# Editing a nanobody against a DUF2384 domain-containing protein, design by design

The target is a DUF2384 domain-containing protein from a Saprospiraceae bacterium.

Target sequence: MVSNKQLIAAVEDQDVMRLVDIARKGLLYSTFEVLASYLAFTQNEWSHFLNTTVRTLQRYKKDKKPLPQPISERIIQIQMIYQLGLDVFDDQASFDQWLNMKSIALGGRKPKDLLDSSFGIEVVKDELNRIEYGLFA

Starting nanobody, numbered straight along the chain: QVQLVETGGGLVQPGGSLKLSCAASGSTFGIFKTGWYRQAPGKQRELVATMKRSGRTNSEDSVKGRFTISRDNAKNTVYLQMNSLKPEDTAVYYCNARVYGKTTKDYWGQGTQVTVSS

This is the structural model for those sequences.
Amino acid sequence: MVSNKQLIAAVEDQDVMRLVDIARKGLLYSTFEVLASYLAFTQNEWSHFLNTTVRTLQRYKKDKKPLPQPISERIIQIQMIYQLGLDVFDDQASFDQWLNMKSIALGGRKPKDLLDSSFGIEVVKDELNRIEYGLFA
Amino acid sequence: QVQLVETGGGLVQPGGSLKLSCAASGSTFGIFKTGWYRQAPGKQRELVATMKRSGRTNSEDSVKGRFTISRDNAKNTVYLQMNSLKPEDTAVYYCNARVYGKTTKDYWGQGTQVTVSS
Repeated sequence: MVSNKQLIAAVEDQDVMRLVDIARKGLLYSTFEVLASYLAFTQNEWSHFLNTTVRTLQRYKKDKKPLPQPISERIIQIQMIYQLGLDVFDDQASFDQWLNMKSIALGGRKPKDLLDSSFGIEVVKDELNRIEYGLFA
Repeated sequence: QVQLVETGGGLVQPGGSLKLSCAASGSTFGIFKTGWYRQAPGKQRELVATMKRSGRTNSEDSVKGRFTISRDNAKNTVYLQMNSLKPEDTAVYYCNARVYGKTTKDYWGQGTQVTVSS
């Protein structure tokens, strides 16, 4: 089973092959719970990001089995985008506010509303990079 | 709660080198930016170098090319390699960690004295 320390090490090292292995083994709900405690998302929002229901998440907590690979991968993707956002904004409150604001660059959508899709996450990543470094060719 | 402990300060001659260490302990999960600051007597504390969680670094012009910030994530330790030291580098050097969570917080170490003199 993968601990928070092992997950964070893989993210910081940008060790994509280790992240693939971590997702395939599955995160423990306790690992997810610690990550979520640092992020400003509700249980309902998490259920949408993870393409599941609050009831299903509570079952995973009770069963103490590893989370399924698609759920584990999405958790990892959201952690990675959050770290990028903190890099860009230097302030958690400013990044959380940006996540919640409708954006003309995103067609009037909130960045947070795009986190339920790998394509949406890529759009948010591209926008964060644009903010930090300007337009990319 | 994060505790930061600096080590590696001391007396060195001009042109010499020192390597400072900052060991982090406690609830280090949320650290997203670390850095080194310094304060000379009678002056304001000033930024020396920072490192974001991504590994991106920034440093003040006065130390560029001479000071290098680095880290060892396995040891929760950040370093400042100081080369070609000058008397004007004499200061107390402080480690800083910025932590996300319910609110953003800055943690500071107690500092380590670096003295550059003949």

Every structure and every binding outcome below was computed, not measured, so take each one as a prediction.

## 1. p.Gly30Asp

Here's my read on p.Gly30Asp: probably a loss in affinity, and a large one. The starting design stayed the incumbent. Gly30 sits in CDR1, where it only grazed the target's Tyr38. The model couldn't settle on a position for Asp30, so there was no new contact to weigh. The likely problem is size: glycine has no side chain, and aspartate puts one into a spot that had been working without it.

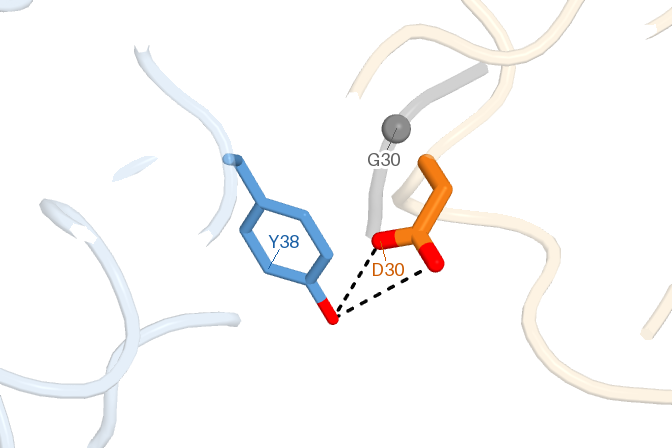
Close-up of p.Gly30Asp near the target's Tyr38, with the old residue in gray, the new side chain in orange and the target in blue. Throughout, dashed lines are the polar contacts of just the one model drawn; the text goes by what most predictions agree on, which may be fewer bonds.

## 2. p.Gly101Arg with p.Thr104Pro

Basically, p.Gly101Arg and p.Thr104Pro together pushed predicted binding downward, by a plain margin, and the incumbent was kept. Both residues are in CDR3, and both held the target's Gln92: Gly101 through its own backbone, Thr104 through a side-chain hydrogen bond to the Gln92 backbone. Neither replacement was placed with confidence. Proline has no side-chain group for hydrogen bonding, so that Thr104 bond couldn't survive, but this design can't say which edit did the damage.

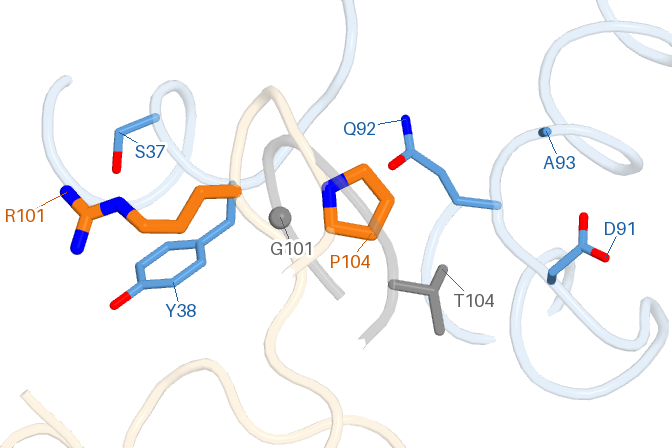
Close-up of p.Gly101Arg and p.Thr104Pro, with the target's Ser37, Tyr38, Asp91, Gln92 and Ala93 drawn.

## 3. p.Tyr100His

With p.Tyr100His, the nanobody's complex with the target was predicted to form far more readily, and this design became the new incumbent. Tyr100, in CDR3, had packed against the target's Tyr38, Leu39, Tyr82, Leu86 and Gln92 and hydrogen-bonded to Gln79. His100 kept the packing on Tyr38, Leu86 and Gln92, and its side chain bonded to the Tyr38 backbone instead. Nearby, the binder's Lys102 picked up a bond to the Leu39 backbone.

A smaller, more polar ring may simply suit this pocket better. Still, several contacts were lost, here and in the other loops, so the contact list only partly explains so large a gain.

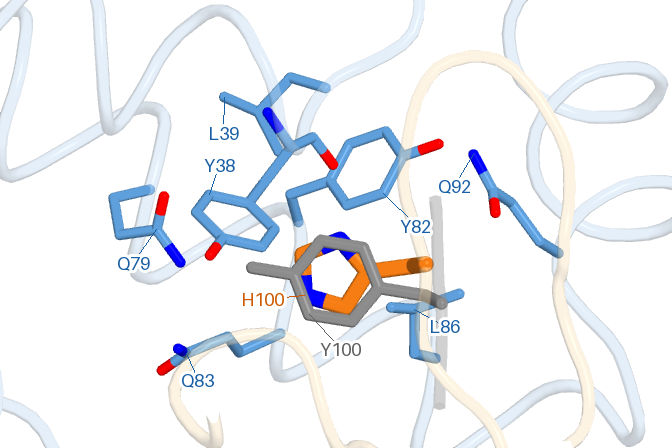
Close-up of p.Tyr100His, with the target's Tyr38, Leu39, Gln79, Tyr82, Gln83, Leu86 and Gln92 drawn.

## 4. p.Lys33Arg with p.Arg56Pro

The predicted binding call for p.Lys33Arg plus p.Arg56Pro against the target was a large loss, so the His100 design remained the incumbent. In CDR1, Lys33 had bonded to the backbone of the target's Asp90, and Arg33 made a salt bridge with Asp90 instead. In CDR2, Arg56 had packed on Glu132 and paired with its charge, while Pro56 held no lasting contact. The binder's Lys52 also lost a salt bridge with Asp90. Giving up the positive charge opposite Glu132 is the likelier cause, though the edits weren't separated.

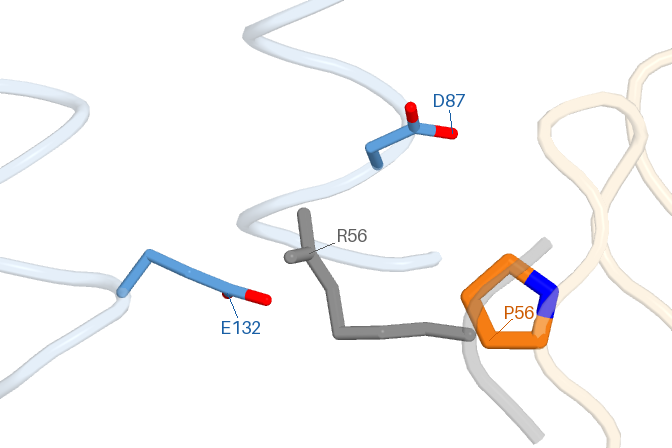
Close-up of p.Arg56Pro, with the target's Asp87 and Glu132 drawn.

## 5. p.Phe32Val

Here's my read on p.Phe32Val: probably a loss in affinity, again a large one, and the incumbent was unchanged. Phe32, in CDR1, had packed on the target's Leu86. Val32 couldn't be placed reliably. Valine is also greasy, but it is smaller and has no aromatic ring, so it probably left Leu86 poorly covered.

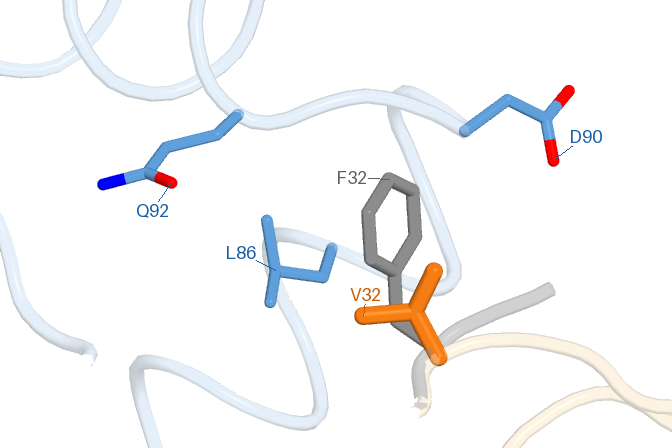
Close-up of p.Phe32Val, with the target's Leu86, Asp90 and Gln92 drawn.

## 6. p.Ser54Thr with p.Arg56Asn

Basically, p.Ser54Thr and p.Arg56Asn pushed predicted binding sharply downward, and the incumbent stayed put. Both sit in CDR2. Ser54 had hydrogen-bonded to the target's Asp87 through both backbone and side chain, whereas Thr54 only packed against it. Arg56 gave up its salt bridge with Glu132, and Asn56 hardly reached that residue. Asparagine is polar but uncharged, so it can't replace the charge pairing. Either edit, or both, could be behind the loss.

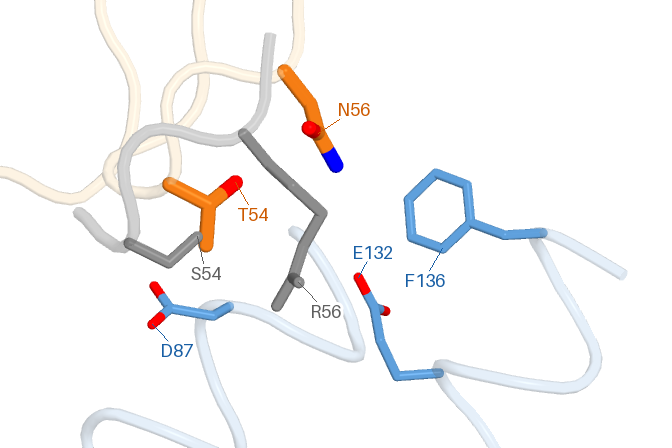
Close-up of p.Ser54Thr and p.Arg56Asn, with the target's Asp87, Glu132 and Phe136 drawn.

## 7. p.Gly30Thr

With p.Gly30Thr, the complex was predicted to form far less readily, and the incumbent held. This is the CDR1 glycine from the first design, still only brushing the target's Tyr38. Thr30 had no reliable position either. Threonine is uncharged, so charge alone can't account for the losses at this position. Added bulk fits both results.

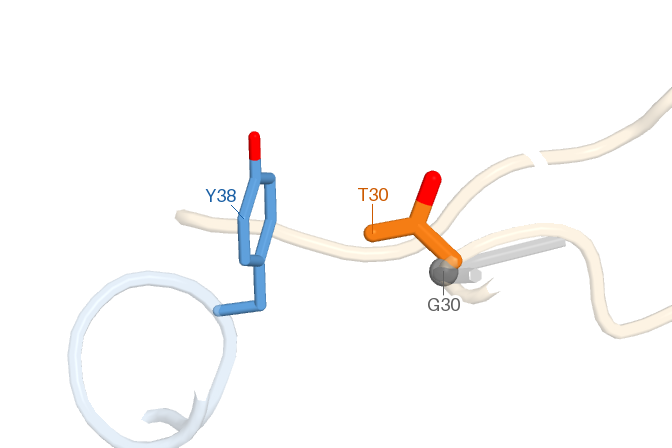
Close-up of p.Gly30Thr, with the target's Tyr38 drawn.

## 8. p.Arg56Asp with p.Val99Tyr

The predicted binding call for p.Arg56Asp plus p.Val99Tyr was a large loss, and the incumbent was kept. Arg56 had been paired with the target's Glu132. Asp56 reverses the charge, which should repel Glu132 rather than attract it. Val99, in CDR3, had no lasting contact beforehand, and neither new side chain was placed confidently. The charge reversal is the easier one to blame, but Tyr99 was never tested alone.

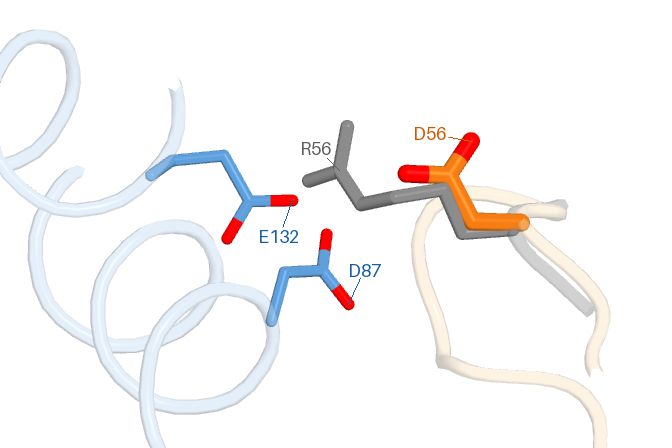
Close-up of p.Arg56Asp, laid onto the earlier design's pose, with the target's Asp87 and Glu132 drawn.

## 9. p.Phe32Trp with p.Arg53Gln

Here's my read on p.Phe32Trp with p.Arg53Gln: probably a loss in affinity, and a large one, so the incumbent didn't change. Trp32 kept the packing on the target's Leu86 and added Asp90 and Asp91. In CDR2, Arg53 had made a salt bridge with Glu12 and packed on Gln83, and Gln53 kept only a hydrogen bond to Glu12. Losing that charge pairing may have hurt. Even so, the contacts don't really explain a drop this size, since position 32 touched more of the target than before.

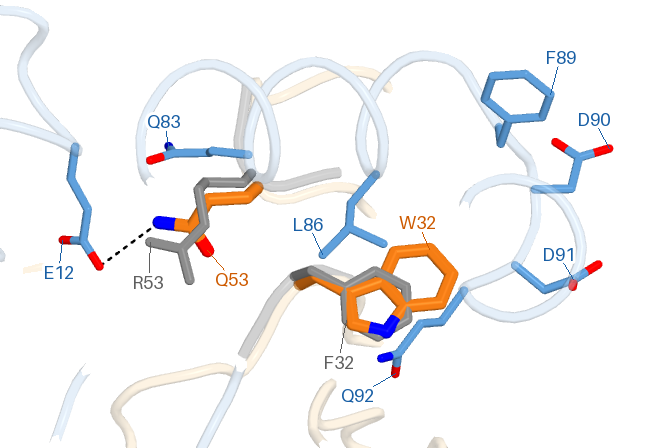
Close-up of p.Phe32Trp and p.Arg53Gln, with the target's Glu12, Gln83, Leu86, Phe89, Asp90, Asp91 and Gln92 drawn.

## 10. p.Arg56Lys with p.Thr104Pro

Basically, p.Arg56Lys and p.Thr104Pro pushed predicted binding upward, by a plain margin, and the pair was carried forward as the new incumbent. Lys56 kept the salt bridge with the target's Glu132 but not the packing. Pro104 swapped Thr104's hydrogen bond to Gln92 for packing against the same residue. Gly101 gained a backbone-to-backbone bond with Tyr38, while Lys102 lost its bond to Leu39.

Keeping a positive charge at 56 probably helped this design avoid the losses seen with proline, asparagine and aspartate. Which edit produced the gain is unresolved.

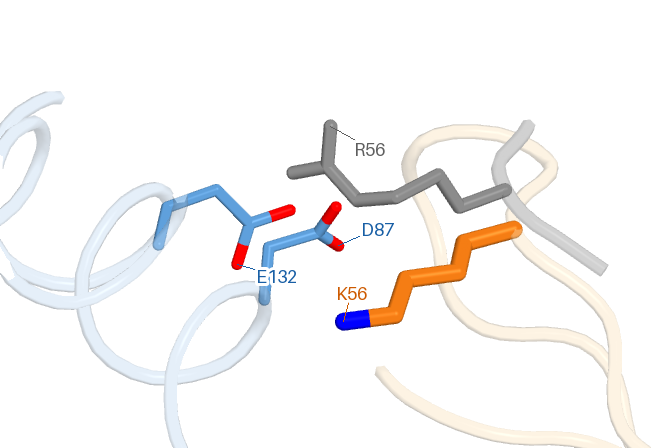
Close-up of p.Arg56Lys, with the target's Asp87 and Glu132 drawn.

## 11. p.Gly30Arg with p.Asp106Asn

With p.Gly30Arg and p.Asp106Asn, the complex was predicted to form far less readily, and the incumbent stayed. Arg30 did pack on the target's Tyr38, but the neighboring Phe29 lost its packing on Leu35 and Gln79, and Ser54 lost its backbone bond to Asp87. Position 106, in CDR3, had no lasting contact before or after. A bulky residue 30 probably disturbed its surroundings, although this pair alone doesn't prove it.

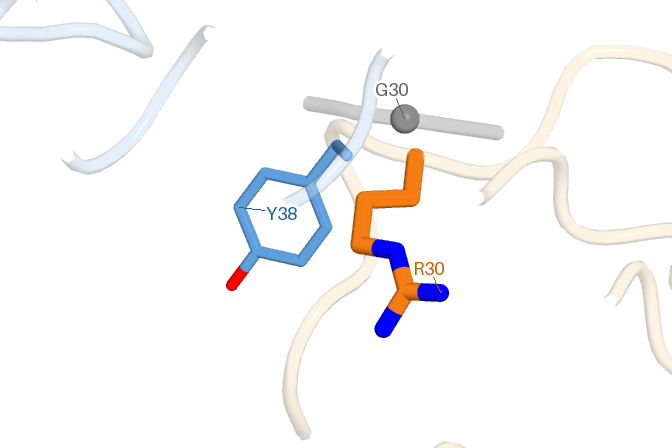
Close-up of p.Gly30Arg from the paired design, with the target's Tyr38 drawn.

## 12. p.Gly30Arg

The predicted binding call for p.Gly30Arg alone was a large loss, and the incumbent was kept. So the arginine was enough to cause a big drop without any change at 106. The same Phe29 and Ser54 contacts disappeared, and Arg30 only skimmed Tyr38. New packing by Arg53 on Glu12, Lys56 on Asp87 and Lys102 on Ser37 didn't make up for it. Negative, neutral and positive side chains had now all failed here, which again points to size.

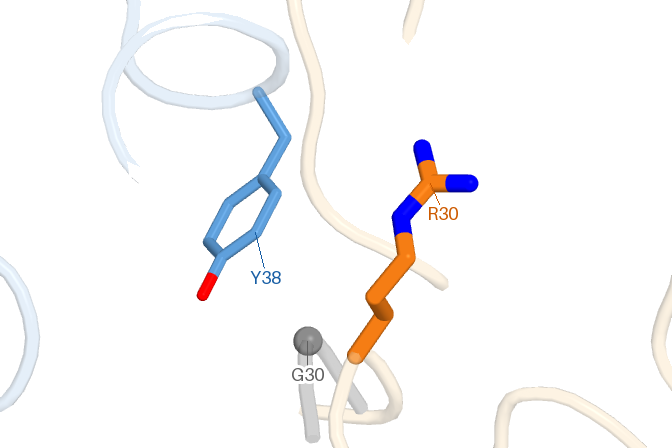
Close-up of p.Gly30Arg as a single edit, with the target's Tyr38 drawn.

## 13. p.Gly101Arg

Here's my read on p.Gly101Arg: probably a loss in affinity, a large one, with no change of incumbent. Gly101's backbone had been bonded to both Tyr38 and Gln92 of the target, and Arg101 had no dependable position. A large side chain probably doesn't fit where the loop's backbone runs this close. It also makes Arg101 the likelier culprit in the second design, though that one was built on a different background.

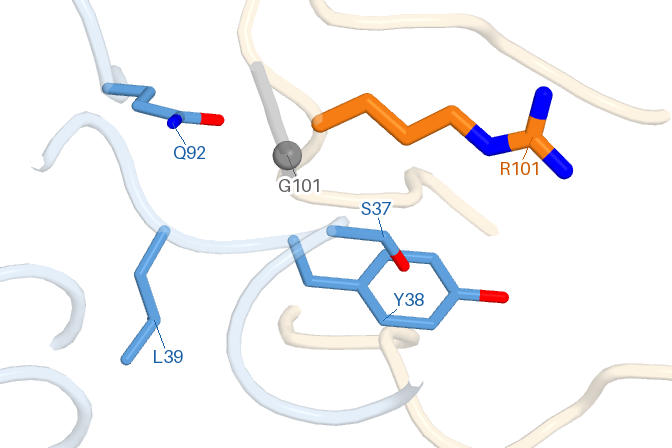
Close-up of p.Gly101Arg, with the target's Ser37, Tyr38, Leu39 and Gln92 drawn.

## 14. p.Lys102Ala

Basically, p.Lys102Ala pushed predicted binding downward, by a plain margin, and the incumbent remained. Lys102, in CDR3, had made only light contact with the target's Ala36, Ser37, Leu39, Ala40 and Phe41. Ala102 kept just a faint touch on Ser37. Alanine is short and uncharged, so the lost reach probably mattered, even though each contact was weak.

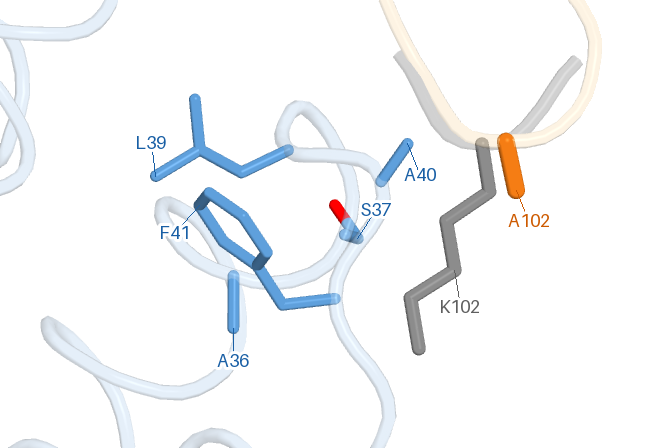
Close-up of p.Lys102Ala, with the target's Ala36, Ser37, Leu39, Ala40 and Phe41 drawn.

## 15. p.Phe32Tyr with p.Lys102Arg

With p.Phe32Tyr and p.Lys102Arg, the complex was predicted to form more readily, by a plain margin, and this design became the incumbent. Tyr32 kept the packing on the target's Leu86, added Asp91, and hydrogen-bonded to the Gln92 backbone. Arg102 formed a backbone-to-backbone bond with Ser37. Tyrosine keeps the aromatic ring and adds a hydroxyl, which probably suits this partly polar edge. The two edits weren't tested apart, so they share the credit.

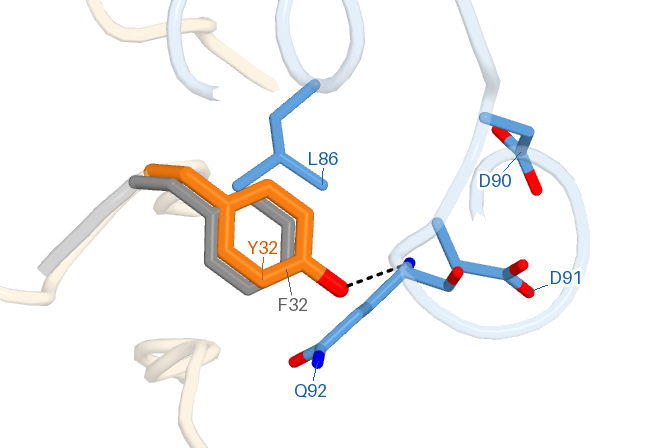
Close-up of p.Phe32Tyr, with the target's Leu86, Asp90, Asp91 and Gln92 drawn.

## The overall best

That fifteenth design finished as the best of the series, with a large predicted gain over the start. It carries His100, Lys56, Pro104, Tyr32 and Arg102.

Final nanobody: QVQLVETGGGLVQPGGSLKLSCAASGSTFGIYKTGWYRQAPGKQRELVATMKRSGKTNSEDSVKGRFTISRDNAKNTVYLQMNSLKPEDTAVYYCNARVHGRTPKDYWGQGTQVTVSS

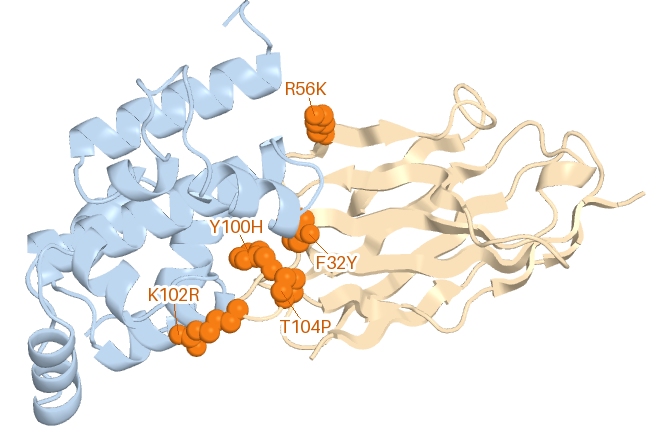
The whole final complex, with the target in pale blue, the binder in pale orange and the side chains that differ from the start as orange spheres.

## What this target wants from a binder

The predictions favor a mid-sized polar ring at 100: histidine, facing Tyr38 and Leu86, was the only replacement tried there, and it came out far ahead of tyrosine. At 32 they favor an aromatic that can also hydrogen-bond. Tyrosine did well alongside Arg102, valine did badly alone, and tryptophan's poor result came with a second edit.

Position 56 appears to need a positive charge facing Glu132. Lysine was in a winning pair, while proline, asparagine and aspartate were all in losing ones. A long, positive side chain also looks preferable at 102, where alanine cost affinity. Proline at 104 is acceptable in the right company, having appeared in one losing pair and one winning pair.

Keep glycine at 30 and 101. Every side chain tried at either position was predicted to hurt, and both have at least one single-edit test behind them. Be cautious with Ser54 and Arg53, which meet Asp87 and the Glu12/Gln83 patch, because their only edits came in losing pairs. Phe29 covers a greasy patch around Ile8, Val11 and Leu35, and Lys52 holds the stretch around Asp87. Neither was ever changed, so their importance is inferred from contacts alone.